Designing a minibinder for ribonuclease P protein component 1

The starting design is a 91-residue minibinder that lays two helices and an N-terminal loop against ribonuclease P protein component 1 from a Euryarchaeota archaeon. All structures and effects on binding described here are computed, not measured, and may be mistaken.

Target sequence: MSDYEIYGSNYIGNTATVSRTSNPLNLGIEGKIVDETKNMFTLQTESREVKIPKRGTQFIIVLGGKEVTVSGDDIQYTVQDRMKNTGKIVKSKIKERKR

Starting binder sequence: DEEDFFDLDDDEDEEIGYFIIQSFANQIRQLKRELKTATTRRERRQTRRLLRRALRLFYNWYYDIIDNVRDRKRRRRFERRFEEAMEEIEQ

Predicted complex (target, then binder):
């Protein structure tokens, strides 16, 4: 799955798991993404909706049947803005890998 | 501090747009499949809500950018791709 598909996707409806976080109460929370704002995901777990900050949080998101690791720091945009900035995000990730 | 705004001005932006369209189409098709296989009323309601939201985001994204495409040939190619994706969604 290309970086363009990863950062250009709408994540609503996909399963996410918190795989790294500075807040240990959030670690391992798994749910369907039911809302996304600039700074937060809302995950629907079996029992409740939980708001999880993007900043400082790493997610494993199931996109197209594949698990993809996404840093919340890289996607601090509204959905519409992220899609408009997909090229910028991808270029930035390529630069990071080459260093 | 230049903004690398996605506005379909060149071939790279057009290619990115095609990936985004395909991603929306795949997601919407998956949600439709989940709706068909849902076993509870609660699951069906949630899946329908998510499906409506995904469609709204797709349309909002598409119409937000297509009105700003200056090149008529590029606009028509993008419009055709969007129409194809909507047909795929209906299958």
């Amino acid at each position: 799955m290309s970086d363009y598909e990863i950062y250009g996707s709408n994540y609503i409806g996909n399963t996410a798991t918190v795989s790294r976080t500075s807040n240990p109460l959030n670690l391992g929370i798994e749910g369907k993404i039911v809302d996304e704002t600039k700074n937060m995901f809302t995950l629907q777990t079996e029992s409740r909706e939980v708001k999880i900050p993007k900043r400082g949080t790493q997610f494993i998101i199931v996109l197209g049947g594949k698990e993809v690791t996404v840093s919340g720091d890289d996607i601090q945009y509204t959905v519409q803005d992220r899609m408009k900035n997909t090229g910028k995000i991808v270029k930035s990730k390529i630069k990071e890998r080459k260093r | 501090d230049e903004e690398d705004f996605f506005d379909l001005d060149d071939d790279e932006d057009e290619e990115i747009g095609y990936f985004i369209i395909q991603s929306f189409a795949n997601q919407i098709r998956q949600l439709k499949r989940e709706l068909k296989t849902a076993t509870t009323r609660r699951e069906r309601r949630q899946t329908r809500r998510l499906l409506r939201r995904a469609l709204r985001l797709f349309y909002n994204w598409y119409y937000d950018i297509i009105d700003n495409v200056r090149d008529r040939k590029r606009r028509r190619r993008f419009e055709r791709r969007f129409e194809e994706a909507m047909e795929e969604i209906e299958q």

The binder's loop runs past target Lys84, Lys88 and Lys91. Its first helix extends from target Tyr4 past Ser9 and Asn10 to Lys32, while its second crosses target Ile12, Val34, Asp35, Val79 and Met83. Each variant carries mutations in the binder and is compared with the incumbent, the best design up to that point.

Variant 1. What does L57H do in the second helix? Prediction: It scores far above the starting design and becomes the incumbent. Leu57 packs only against target Val79. His57 keeps that contact, reaches target Ile12 and hydrogen-bonds to target Asn10. A ring that can both pack and form hydrogen bonds seems well suited to this partly polar patch. Binder Ser23 also gains a hydrogen bond to the backbone of target Gly8, and binder Arg49 a salt bridge to target Glu49.

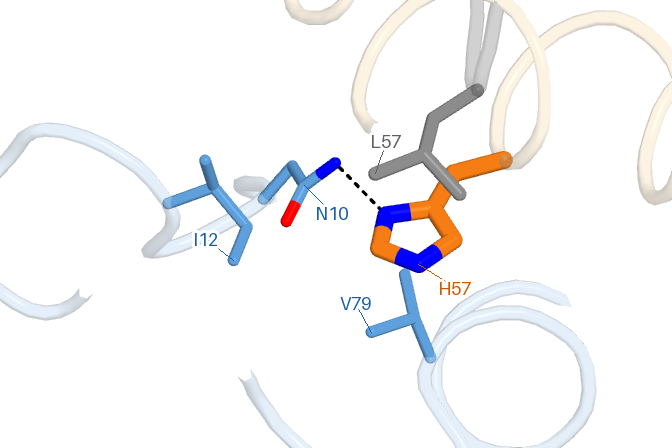
L57H beside target Asn10, Ile12 and Val79, with the old side chain in gray, the new one in orange and target residues in blue. Only one of the repeated predictions is pictured each time, with dashes for its possible hydrogen bonds; the text counts only contacts that most of the models share.

Variant 2. How does E12L fare in the first helix? Prediction: It ranks about level with the incumbent, which stays. Glu12 hydrogen-bonds to target Tyr4 and forms a salt bridge with target Lys91, whereas Leu12 simply rests against the tyrosine. The new packing may offset the lost polar contacts, or those contacts may be worth little.

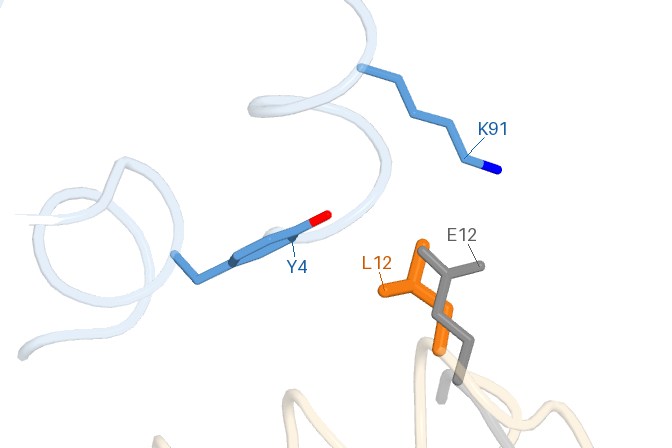
E12L with target Tyr4 and Lys91.

Variant 3. What follows from F5H in the loop? Prediction: Binding is expected to stay much the same, and the mutation is not kept. Phe5 leans on target Lys84, while His5 finds no lasting partner. The phenylalanine's contact therefore appears dispensable.

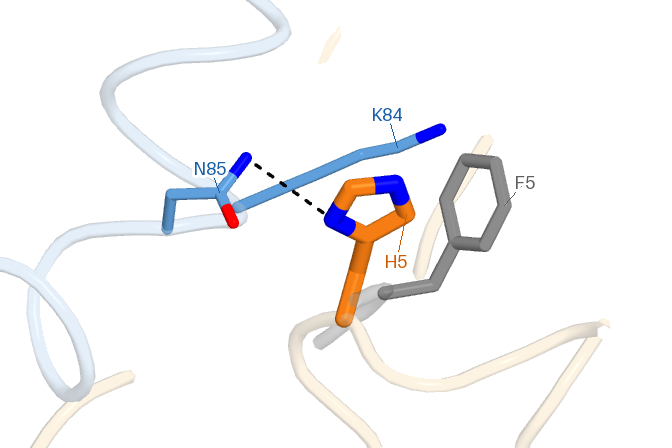
F5H with target Lys84 and Asn85.

Variant 4. How does F6Y + I16T + L50F compare? Prediction: The calculation strongly disfavors it. In the incumbent, Phe6 packs against target Lys84 and shares a backbone hydrogen bond with it, Ile16 lies on target Tyr4 and Thr86, and Leu50 sits on target Ile12 and Val34. The variant cannot be placed reliably on the target, so its contacts are unknown and no single mutation can be blamed.

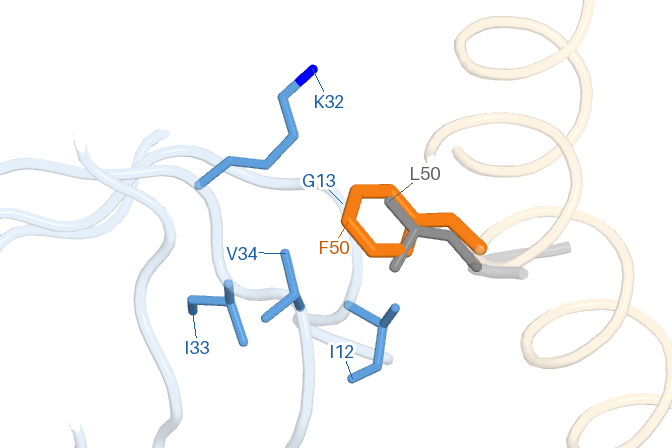
L50F with target Ile12, Gly13, Lys32, Ile33 and Val34.

Variant 5. What about L50Y alone? Prediction: It ranks far lower, with no dependable binding arrangement. Leu50 offers a compact, greasy surface to target Ile12 and Val34. Tyrosine is longer, stiffer and tipped with a hydroxyl, and plausibly does not fit there.

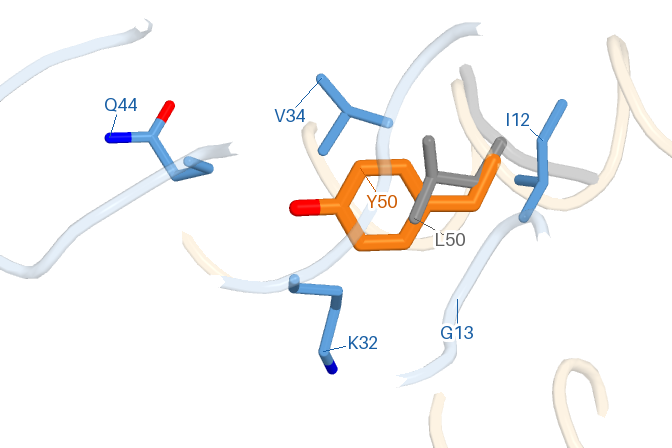
L50Y with target Ile12, Gly13, Lys32, Val34 and Gln44.

Variant 6. Where does F5S + I16V + R53Y land? Prediction: It scores far below the incumbent, and its position on the target is uncertain. The mutations remove the ring that meets target Lys84, shorten the side chain on target Tyr4 and Thr86, and replace Arg53, which pairs with target Asp35 and hydrogen-bonds to the backbone of target Val34. Tyrosine cannot form that salt bridge, a possible cause that this combination does not isolate.

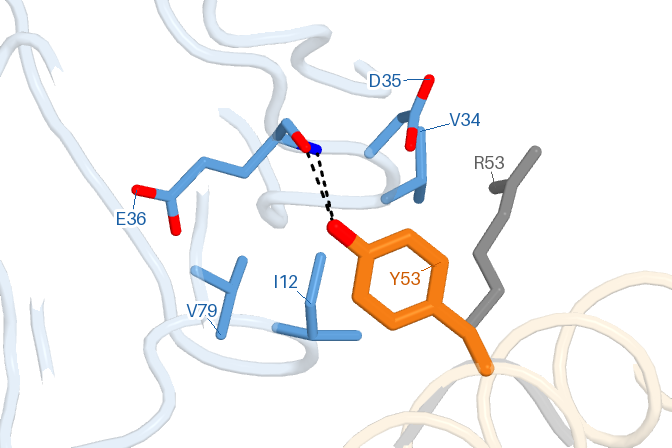
R53Y with target Ile12, Val34, Asp35, Glu36 and Val79.

Variant 7. What is the effect of F5M? Prediction: The calculation has no real preference, so the incumbent stands. Met5 gives up the phenylalanine's packing on target Lys84 and only grazes target Asn85. As with histidine, losing the contact seems to cost little.

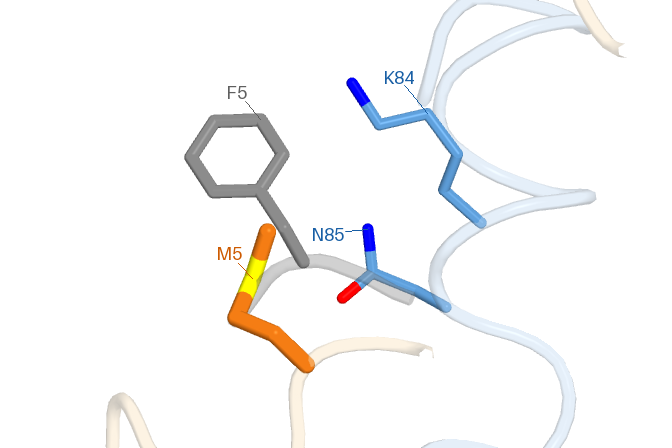
F5M with target Lys84 and Asn85.

Variant 8. How does the second helix respond to Q46E + N60W + D64V? Prediction: The set is predicted to diminish binding sharply, and no trustworthy complex emerges. In the incumbent, Gln46 hydrogen-bonds to target Gln44, Asn60 brushes target Gln80, and Asp64 both hydrogen-bonds to that glutamine and forms a salt bridge with target Lys84. Added negative charge, added bulk and the lost salt bridge could each contribute.

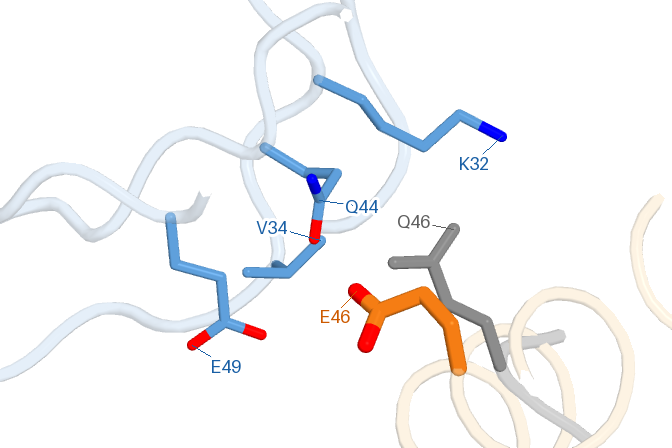
Q46E with target Lys32, Val34, Gln44 and Glu49.

Variant 9. What happens with Q27E in the first helix? Prediction: It ranks far below the incumbent and has no reliable placement. Gln27 hydrogen-bonds to target Asn10 and to the backbone of target Ile12. Glutamate has nearly the same shape but is charged and cannot donate a hydrogen bond, which suggests that this site needs a neutral donor.

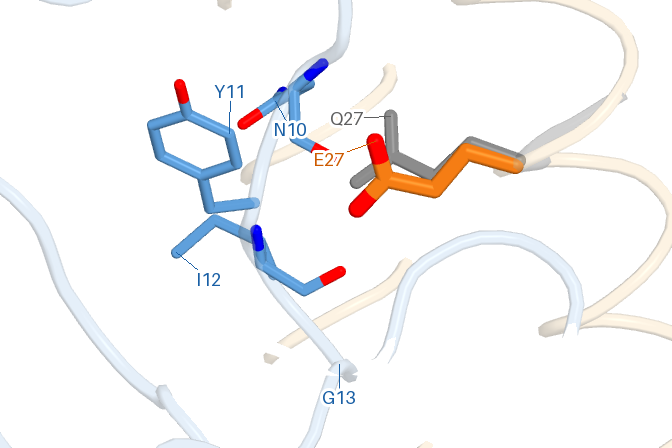
Q27E, with the variant superimposed on the earlier design's pose, beside target Asn10, Tyr11, Ile12 and Gly13.

Variant 10. How does L50R perform? Prediction: It is heavily disfavored by the calculation, which cannot settle on how it sits. A long, charged side chain replaces the leucine on target Ile12 and Val34. Arginine, tyrosine and phenylalanine (tried only in combination) are all larger than leucine, so limited room is a plausible shared explanation.

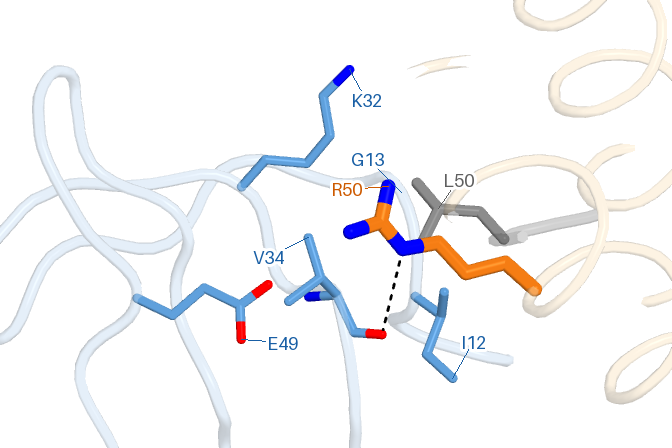
L50R with target Ile12, Gly13, Lys32, Val34 and Glu49.

Variant 11. What does F6L + S23V + N60T bring? Prediction: It scores below the incumbent. Leu6 preserves the packing and backbone hydrogen bond with target Lys84, and Thr60 meets target Gln80 more fully than the asparagine does. Val23 touches target Ser9 but loses the serine's hydrogen bonds to that residue and to the backbone of target Gly8. The missing hydroxyl is the likeliest cost, though it is not tested alone.

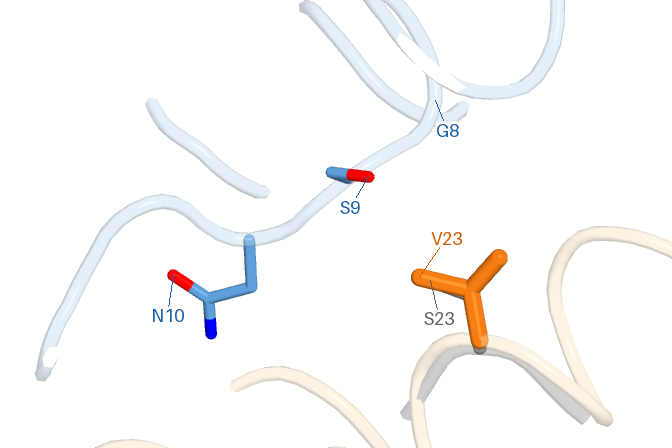
S23V with target Gly8, Ser9 and Asn10.

Variant 12. What comes of Q30R in the first helix? Prediction: It is predicted to boost binding and becomes the incumbent, retaining His57. Gln30 has no regular partner on the target, whereas Arg30 hydrogen-bonds to target Asn14. Arginine's length and hydrogen-bond donors probably let it bridge a gap that glutamine leaves open.

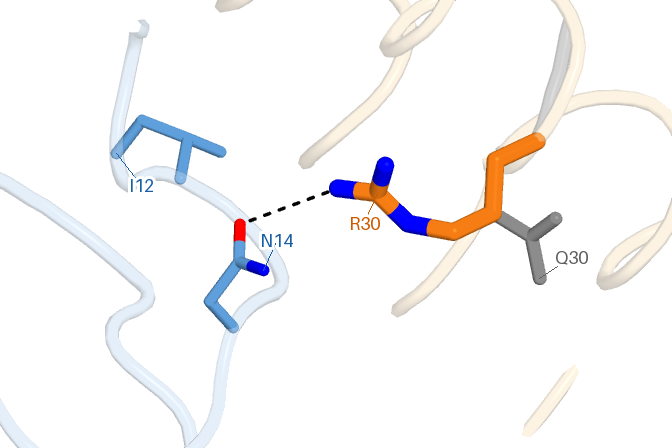
Q30R with target Ile12 and Asn14.

Variant 13. How does R30L + Q46L + H57V rank? Prediction: It ranks far lower. Leu30 and Leu46 make only glancing contacts, giving up the hydrogen bonds to target Asn14 and Gln44, respectively. Val57 still packs on target Val79 but loses target Ile12 and the hydrogen bond to target Asn10, which binder Gln27 also stops making. Undoing the earlier gains at positions 30 and 57 probably matters, although the shares cannot be separated.

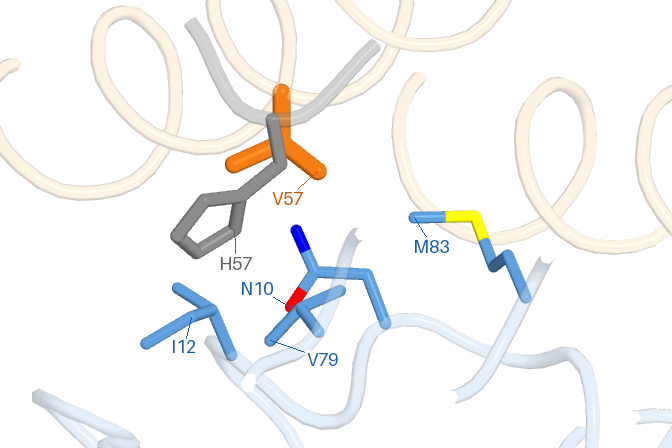
H57V with target Asn10, Ile12, Val79 and Met83.

Variant 14. What does I16Y do in the first helix? Prediction: It scores far below the incumbent. Ile16 packs on target Tyr4. Tyr16 does too, and adds packing and a hydrogen bond with target Thr86, while binder Ser23 loses its hydrogen bond to target Ser9. These contacts do not readily explain so large a drop, a reminder that an added contact need not improve a design.

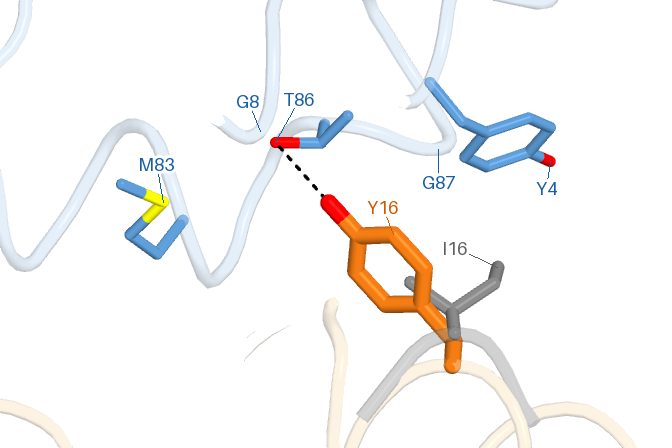
I16Y with target Tyr4, Gly8, Met83, Thr86 and Gly87.

Variant 15. How does E2G + Q27N + R53K fare? Prediction: The calculation favors it, and all three mutations join His57 and Arg30 in the new incumbent. Position 2 makes no sustained target contact before or after. Asn27 keeps the hydrogen bond to the backbone of target Ile12 but trades target Asn10 for Asn14. Lys53 preserves the salt bridge to target Asp35 and the bond to the backbone of target Val34, and packs on target Ile12. Binder Arg30 also gains a hydrogen bond to that isoleucine's backbone. The shorter side chains may fit more closely, but the credit belongs to the set.

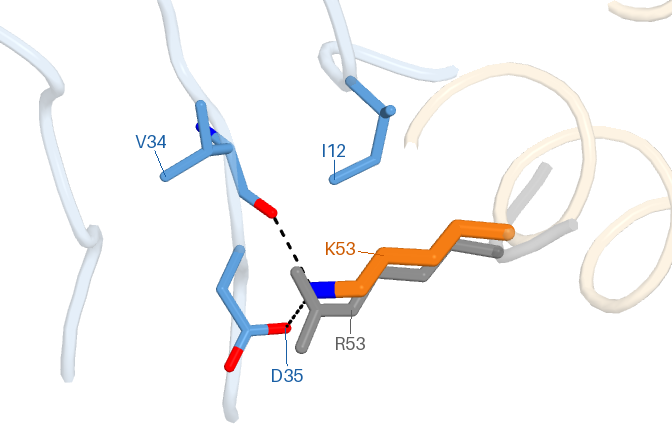
R53K with target Ile12, Val34 and Asp35.

Variant 16. What is the result of E3L in the loop? Prediction: Its rank is essentially unchanged, and it is not adopted. Neither Glu3 nor Leu3 stays in contact with the target, which probably explains the indifference. Binder Phe6 stops packing on target Lys84 without evident cost.

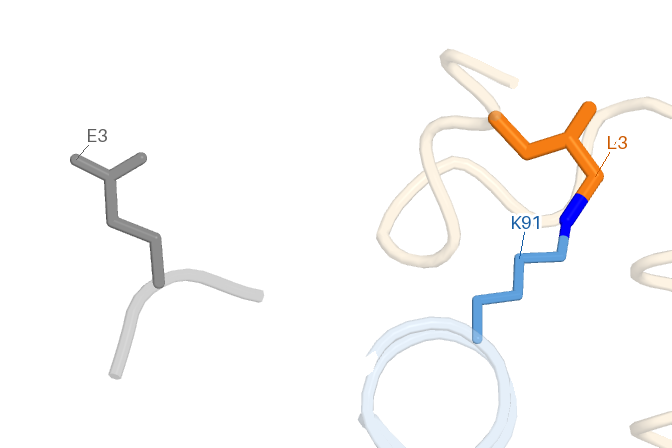
E3L, with the old binder superimposed on the new pose, beside target Lys91.

Variant 17. Where does E3D + F24L + Q46L come out? Prediction: It scores about even with the incumbent, which remains. Position 3 still has no steady partner, and Leu24 covers target Asn10 and Met83 just as Phe24 does. Leu46 loses the hydrogen bond to target Gln44, and binder Asn27 its bond to target Asn14, while binder Arg49, Asn60 and Trp61 gain packing. Neither lost bond looks essential, though the gains may mask a cost.

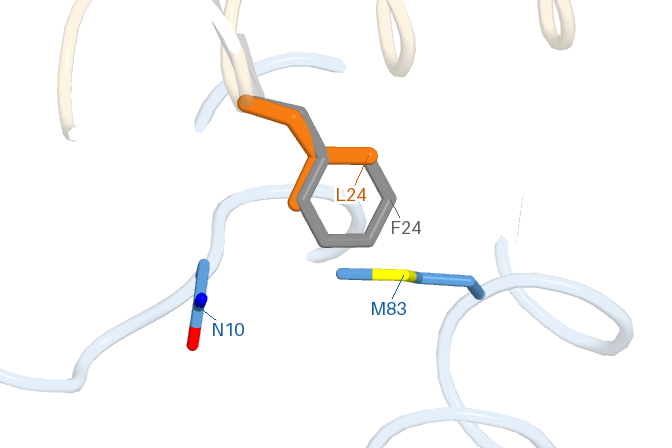
F24L with target Asn10 and Met83.

Variant 18. What does N27V do? Prediction: It is predicted to diminish binding greatly and is not kept. Asn27 hydrogen-bonds to target Asn14 and the backbone of target Ile12, whereas Val27 only skims target Asn10 and Ile12. Valine, like glutamate, has no side-chain donor. Both glutamine and asparagine bond to the Ile12 backbone, so that interaction may be the one that matters.

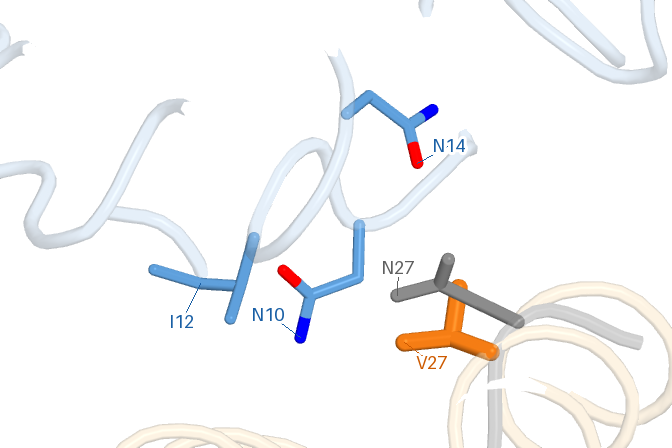
N27V with target Asn10, Ile12 and Asn14.

The best design overall is variant 15, which carries E2G + Q27N + Q30R + R53K + L57H. It ranks far higher than the starting design, and its interface is predicted with confidence.

Final binder sequence: DGEDFFDLDDDEDEEIGYFIIQSFANNIRRLKRELKTATTRRERRQTRRLLRKALRHFYNWYYDIIDNVRDRKRRRRFERRFEEAMEEIEQ

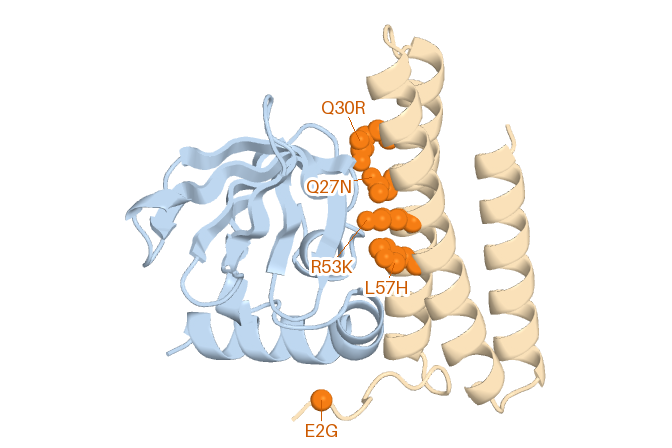
The whole final complex, with the target in pale blue, the binder in pale orange and side chains that differ from the start as orange spheres.

What does this target want from a binder? The predictions favor hydrogen-bonding side chains along the target stretch from Gly8 to Asn14. In the binder, that means histidine at 57, which also packs on target Ile12 and Val79, a neutral amide at 27, arginine at 30 and probably serine at 23. They also favor leucine at 50, against target Ile12 and Val34, and designs that keep a positive charge at 53, opposite target Asp35.

In the modelled complex, binder Ile16 and Phe19 pack on target Tyr4, binder Ile20, Phe24 and Trp61 cover target Met83, and binder Asp64 pairs with target Lys84, though most of these are not tested singly. Binder positions 3, 5 and 12 tolerate the single mutations tried, and leucine appears acceptable at 24 and 46. The predictions argue against glutamate or valine at 27, larger side chains at 50, tyrosine at 16, and replacing the polar side chains at 23, 30 and 57 with hydrophobic ones, although the evidence for that last point comes mainly from combined mutations.